# Side-chain replacements in a nanobody against a DUF6508 protein

The target was a DUF6508 domain-containing protein from Bacillales, possibly a single domain of it.

Target sequence: MEFRKALTETRFLIVFNWLDWLNEHEIYKDTGKDIITPIRNADMDTLRKLMTSYIRGDRFNEGLFIAVMKNGTVEAILKRVKELQG

Starting nanobody: QVQLVESGGGLVQTGGSLRLSCAASGRTSSINGMGWFRQAPGKEREFVSSINWLFHVIFYANSVKGRFTISRDNAKNTVYLQMNSLKAEDTAVYYCAAVEGGGILNYRPELADYWGQGTQVTVSS

Folding the sequences together gives this model.
């Protein structure tokens, strides 16, 4: 996927324990129906961790990244990244 | 130990609606996904729908897309399956399933860590 290659080339993805991070951060685990609102208020580090989690999690979960692309989560992350870059 | 209890099954006519519920209890803190499979007599258990709150994704089998809606009540560890426009081929025992950790329920029953006992849905003409 060309988008995944762009994330790698820009070094947006980071090395960390994404499963532990997701389990420890209830705002992104237990937001109920709406993850978009927390994303709108996230800092760059959080956005990188979320995107990394989806890319890395997709290695073990067929269809995960396509699902987060289709449901608007990736779009919200990218929109917030642009806001923070200025 | 996690227990899953389904409810809401029954008899309904073609074109009708039912709402299934699955309540999780016990050590539920590691559960990040729940969903529904169904099994008609003489057939293999097949995926229907799932919701995952670790990754905030929802999946539907093609045969139910547009007719069924899965949802979750965070406060009660409960997922729901709203089944509309029911057809005779939807007749089956519907099983709730749950997955721990970083896994997703997506088409493969062997990925489930816990199962409910099932609730019968019968769609008659």

Residues are numbered sequentially along each chain, without an antibody numbering scheme. All structures and outcomes were computed rather than measured.

## The site

In the starting model, the nanobody's CDR2 loop lay against a largely helical surface. Its Phe55 sat among target Trp18, Leu22, Tyr54, Gly57 and Leu64, a mostly hydrophobic patch. CDR3 hydrogen-bonded to a target loop at Asn61 and Glu62.

Each round applied replacements to the reference, the best nanobody so far.

## Round 1: p.Leu54Tyr/p.Gly103Thr

When these replacements were applied, predicted binding weakened greatly. Binder Leu54 had rested against target Leu19 and Leu22, while Gly103 in CDR3 grazed target Asn61. The variant could not be placed reliably, so crowding by the larger side chains was only a possible explanation. The starting design remained the reference.

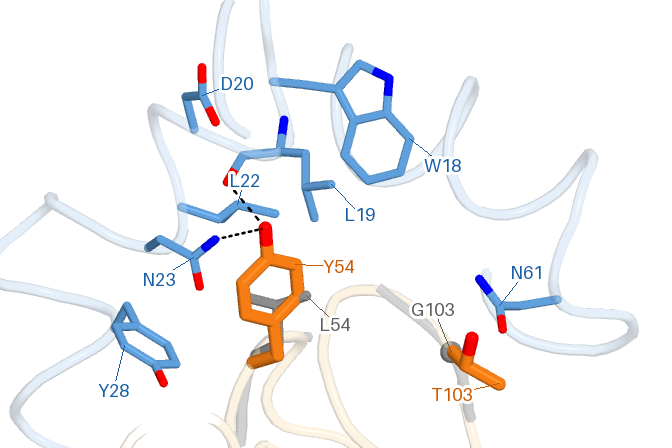
The p.Leu54Tyr/p.Gly103Thr replacements, with old side chains gray, new ones orange, and target residues including Leu19, Leu22 and Asn61 blue. Each close-up shows one of several predicted models, with close polar atoms joined by dashes; some don't hold up in repeat predictions, and the text doesn't count them.

## Round 2: p.Leu54Phe/p.Val57Ile/p.Gly103Ala

Against this variant, the reference held the predicted advantage and was kept. Binder Val57 had contacted target Leu64 and Ala67. Every replacement added nonpolar bulk at the interface, but no dependable pose emerged to show which fitted poorly.

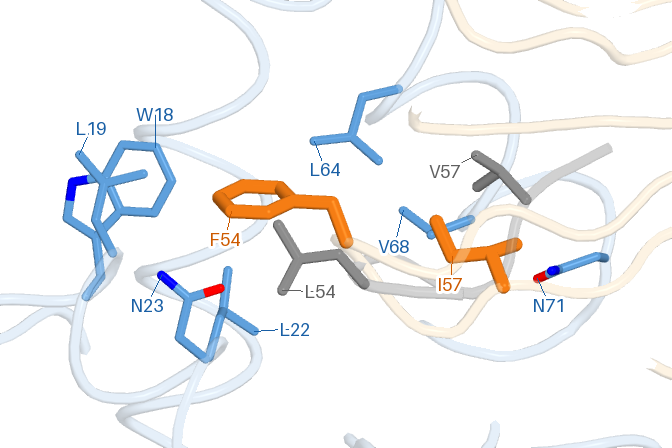
Binder p.Leu54Phe/p.Val57Ile with target Leu19, Leu22, Leu64 and Val68.

## Round 3: p.Leu54Pro/p.Gly101Thr

If made, these replacements would probably compromise binding severely, and they were dropped. Gly101 in CDR3 had only brushed target Leu19. Proline at binder position 54 may have distorted CDR2 or forfeited leucine's packing, though the complex was too uncertain to tell.

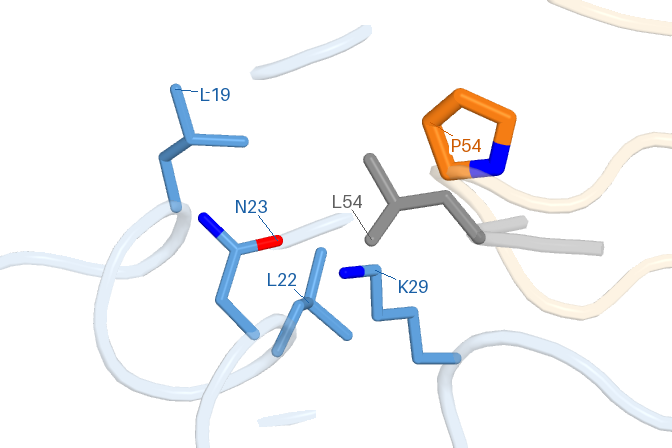
Binder p.Leu54Pro with target Leu19, Leu22, Asn23 and Lys29.

## Round 4: p.His56Asn/p.Phe59Gln

For this pair, the computed consequence was much worse binding, so the reference stood. Binder His56 had lain against target Tyr28 and Ile35 and hydrogen-bonded to the Tyr28 backbone. Binder Phe59 had covered target Gly63 and Ala67, small residues that let a flat ring approach closely. Exchanging rings for amides may have cost packing, but no trustworthy pose confirmed it.

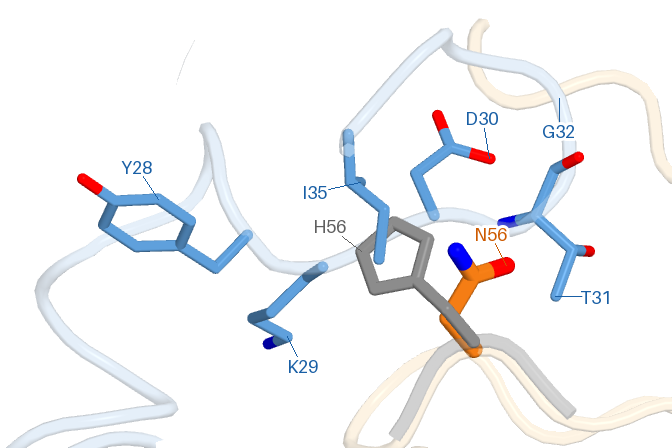
Binder p.His56Asn with target Tyr28, Lys29 and Ile35.

## Round 5: p.Phe55Trp/p.His56Gly

With these replacements applied, modelled binding strengthened, and the variant became the reference. Binder Trp55 kept the phenylalanine's contacts and also reached target Ser53. Binder Gly56 gave up the histidine's hydrogen bonds and most of its packing. Nearby, binder Leu54 gained contact with target Asn23, while Val57 lost target Leu64 and Ala67.

The larger indole plausibly filled the hydrophobic patch better, with glycine giving the loop room to adjust, but their contributions were not separated.

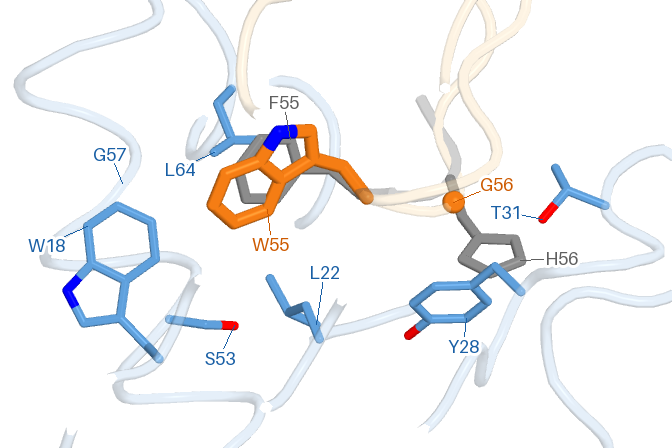
Binder p.Phe55Trp/p.His56Gly with target Trp18, Tyr28, Ser53 and Leu64.

## Round 6: p.Ile51His/p.Leu54Phe

The predicted comparison strongly favored the reference, which was retained. Ile51 in CDR2 had skimmed target Gly32, and binder Leu54 had sat against target Leu22 and Asn23. The variant had no reliable placement, leaving the cause unresolved.

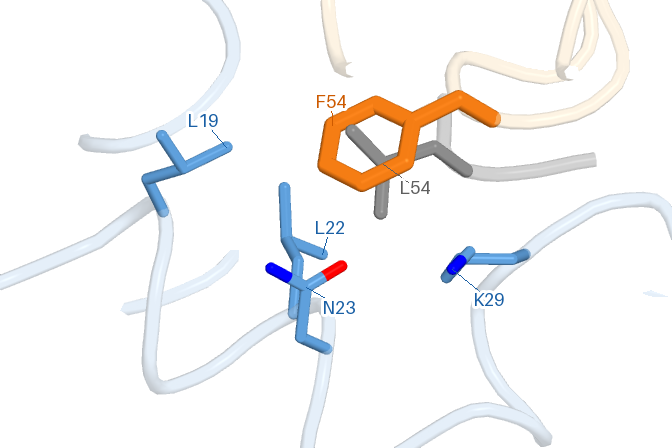
Binder p.Leu54Phe with target Leu19, Leu22 and Asn23.

## Round 7: p.Gly103Arg/p.Leu111Ala

If introduced, this pair would probably improve binding, and it was carried forward. Where glycine had hardly met the target, binder Arg103 hydrogen-bonded to the backbone of target Phe60. Binder Val57 also regained target Leu64 and Ala67. Position 111 of the binder made no steady contact before or after. Arginine's long reach offered one explanation, although an indirect effect of alanine could not be excluded.

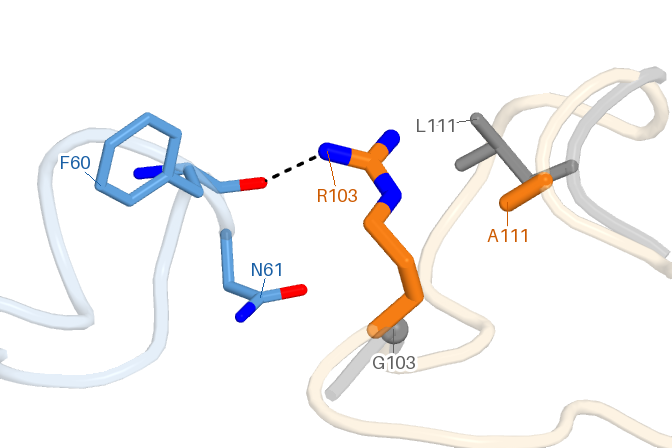
Binder p.Gly103Arg/p.Leu111Ala with target Phe60 and Asn61.

## Round 8: p.Ser30Gly/p.Ile51Tyr/p.Arg103Lys

The computed result of these replacements was better binding, and all entered the reference. Binder Tyr51 hydrogen-bonded to the backbone of target Gly32, which isoleucine's nonpolar side chain could not do. Binder Lys103 lost the bond to target Phe60 and only grazed Asn61, and binder Phe59 lost target Gly63. Position 30 in CDR1 had no lasting contact either way. The tyrosine's bond may have outweighed the losses, but it was not tested alone.

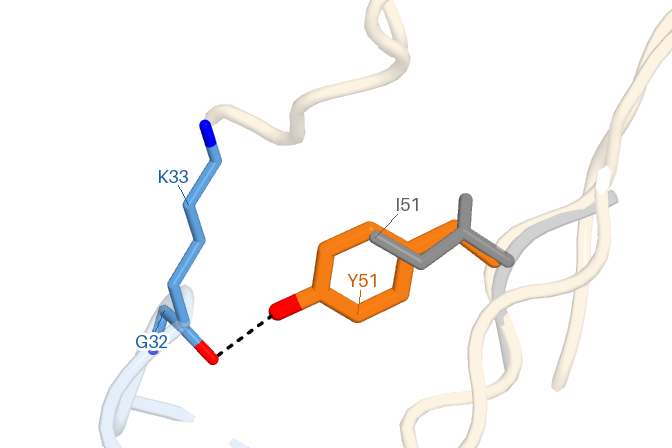
Binder p.Ile51Tyr with target Gly32 and Lys33.

## Round 9: p.Tyr51Ile/p.Trp55Phe/p.Ile104Phe

When this set was applied, expected binding fell sharply, and it was discarded. It removed the binder's Tyr51 hydroxyl and shrank Trp55, whose backbone had hydrogen-bonded to target Tyr54. It also enlarged binder Ile104, which had fitted against target Asn61 and Leu64. Without a credible pose, the loss could not be apportioned.

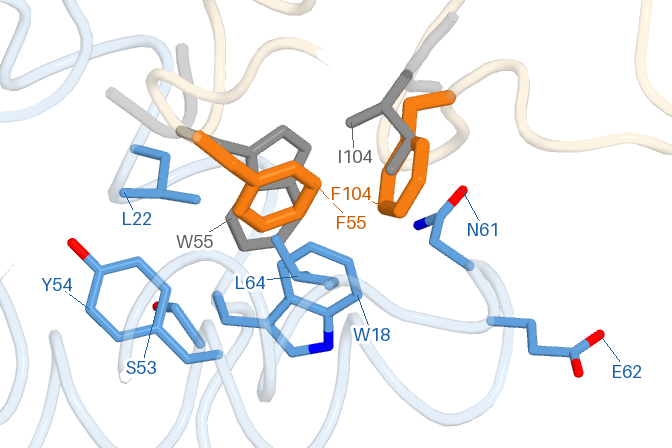
Binder p.Trp55Phe/p.Ile104Phe with target Trp18, Tyr54, Asn61 and Leu64.

## Round 10: p.Tyr51Lys/p.Gly56Pro/p.Gly101Gln

Between this variant and the reference, predicted binding favored keeping the reference. Binder Lys51 traded the bond to target Gly32 for a salt bridge with Asp30. Binder Pro56 contacted target Ile35 and Val68 and made a backbone hydrogen bond to Asn71, while binder Gln101 still only brushed target Leu19.

Binder Trp53 gained contacts with target Asp30, but framework Arg72 lost its hydrogen bond to the target Lys29 backbone. The new contacts may have come at the price of a less favorable seating of CDR2.

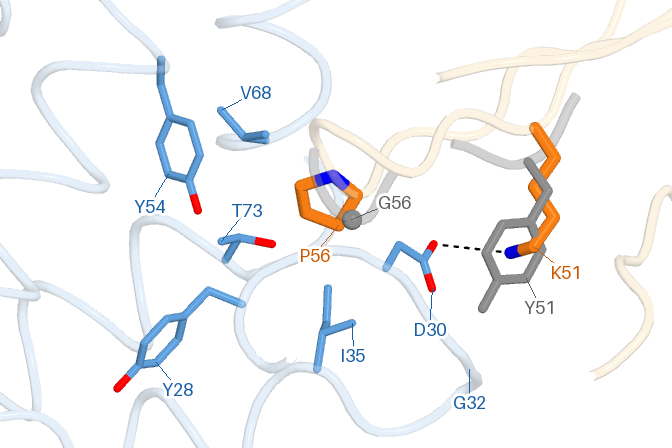
Binder p.Tyr51Lys/p.Gly56Pro with target Asp30, Gly32, Ile35 and Val68.

## Round 11: p.Trp55Phe/p.Gly56His/p.Lys103Arg

Were these earlier residues restored, binding would probably suffer, so the reference stayed. Binder His56 hydrogen-bonded to the backbones of target Tyr28 and Lys29, but binder Phe55 lacked tryptophan's contacts with target Ser53 and Gly57. Binder Arg103 did not recover its bond to target Phe60, and the framework Arg72 bond disappeared. This suggested that thorough packing at position 55 mattered more than polar contacts at 56.

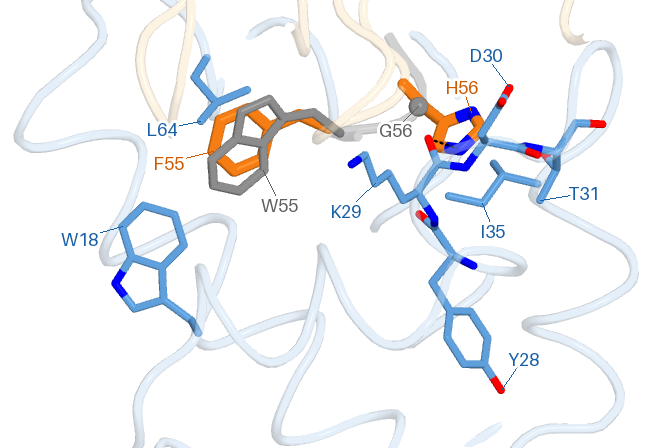
Binder p.Trp55Phe/p.Gly56His with target Trp18, Tyr28, Lys29 and Ile35.

## Round 12: p.Gly101Tyr/p.Gly102Lys

Here the modelled consequence was far worse binding, and neither replacement was kept. Binder Lys102 preserved the backbone hydrogen bond to target Asn61 and added packing against Trp18, Leu19 and Phe60. Binder Tyr101 scarcely reached target Leu19. Elsewhere, binder Tyr51 switched from target Gly32 to Asp30, and framework Arg72 lost its bond. Placing a charge among hydrophobic residues, or losing glycine's flexibility, could have been responsible.

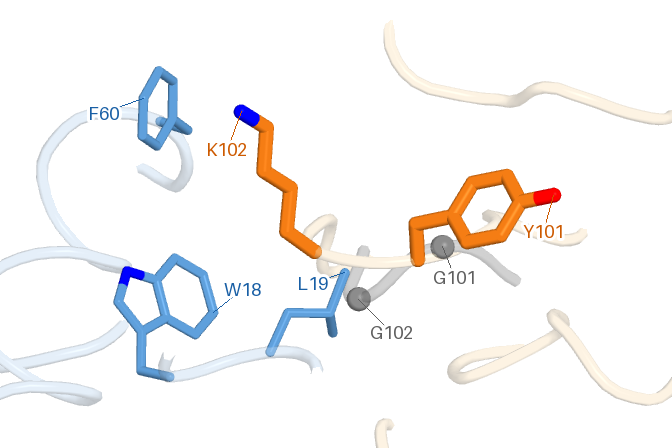
Binder p.Gly101Tyr/p.Gly102Lys with target Trp18, Leu19 and Phe60.

## Round 13: p.Gly56Asp/p.Arg108Tyr

Once these replacements were applied, predicted binding weakened greatly, and they were rejected. Binder Asp56 lay against target Tyr28 and Ile35 and bonded to the latter's backbone. In CDR3, Tyr108 replaced arginine's salt bridge to target Glu62 with a hydrogen bond and packing. Binder Tyr51 lost target Gly32. Partly burying a carboxylate and removing a charge pair were both plausible costs.

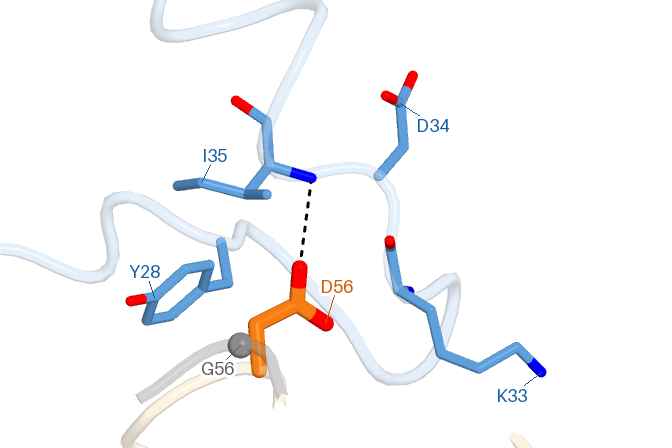
Binder p.Gly56Asp with target Tyr28, Lys33, Asp34 and Ile35.

## Round 14: p.Leu54Ile/p.Gly101Ser/p.Ile104Gly

Compared with this variant, the reference kept its place by a wide predicted margin. Glycine at binder position 104 removed the side chain that had met target Asn61 and Leu64, while isoleucine at 54 moved the branch point toward the backbone. The complex was too uncertain to reveal new contacts.

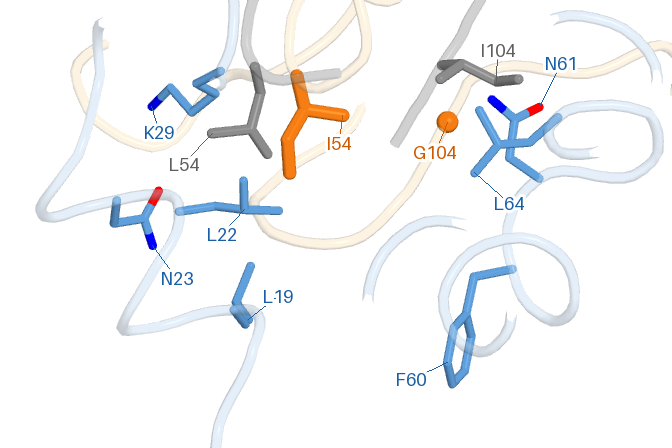
Binder p.Leu54Ile/p.Ile104Gly with target Leu22, Asn23, Asn61 and Leu64.

## Round 15: p.Tyr51Asp/p.Leu54Tyr/p.Phe59Leu

If made, these replacements would probably damage binding badly, and none was adopted. Binder Asp51 might have been too short to reach target Gly32, or repelled by target Asp30. The binder also gained bulk at 54 and lost the ring covering target Ala67. No reliable pose was available to test these readings.

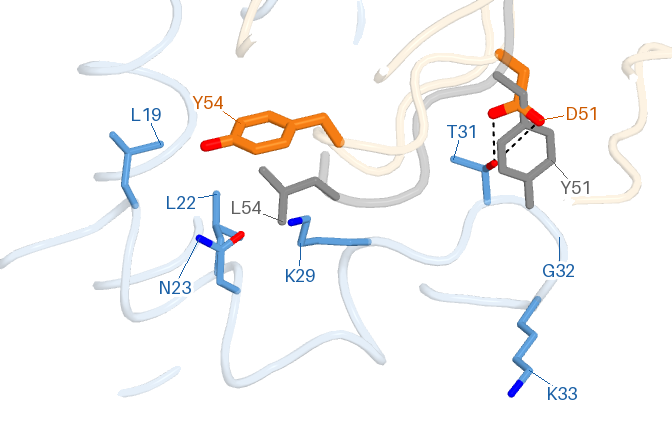
Binder p.Tyr51Asp/p.Leu54Tyr with target Leu22, Asn23 and Gly32.

## Round 16: p.Ile104Met/p.Asn106Gly

For this pair, computed binding worsened, leaving the reference unchanged. Binder Met104 retained isoleucine's contacts with target Asn61 and Leu64. Binder Gly106 lost asparagine's hydrogen bond to the target Glu62 backbone, and framework Arg72 lost its bond too. Those losses could explain the decline, though methionine may have contributed.

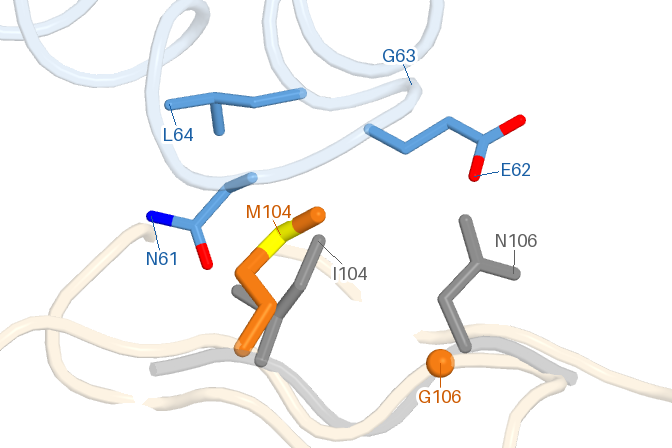
Binder p.Ile104Met/p.Asn106Gly with target Asn61, Glu62, Gly63 and Leu64.

## The resulting design

The best design came from round 8 and carried p.Ser30Gly/p.Ile51Tyr/p.Phe55Trp/p.His56Gly/p.Gly103Lys/p.Leu111Ala. It was predicted to bind far better than the start, with moderate confidence in its interface.

Final nanobody: QVQLVESGGGLVQTGGSLRLSCAASGRTSGINGMGWFRQAPGKEREFVSSYNWLWGVIFYANSVKGRFTISRDNAKNTVYLQMNSLKAEDTAVYYCAAVEGGKILNYRPEAADYWGQGTQVTVSS

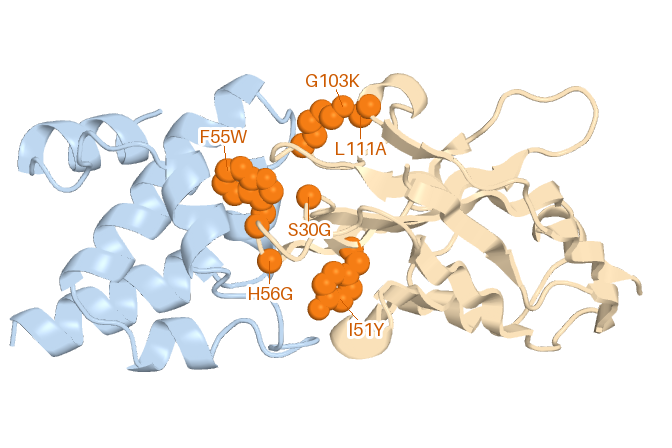
The final complex, with the target pale blue, the binder pale orange and side chains differing from the start as orange spheres.

## What this target wants from a binder

In CDR2, the predictions favored a large aromatic, Trp55, in the target's hydrophobic patch, paired with a small Gly56. Binder Leu54, Val57 and Phe59 supplied the surrounding nonpolar packing. Binder Tyr51 and framework Arg72 and Asn74 offered hydrogen bonds to target Gly32, Lys29 and Asp30, respectively.

In CDR3, they favored Gly102 and aliphatic Ile104 with backbones bonded to target Asn61, plus polar Asn106 and positive Arg108 engaging target Glu62.

They disfavored every variant that replaced binder Leu54, along with those that enlarged Gly101 or Gly102, put a charge at 56, or removed the side chains engaging target Glu62. Because replacements always came in groups, these preferences remained inferences. New contacts often failed to improve predicted binding when established ones were lost.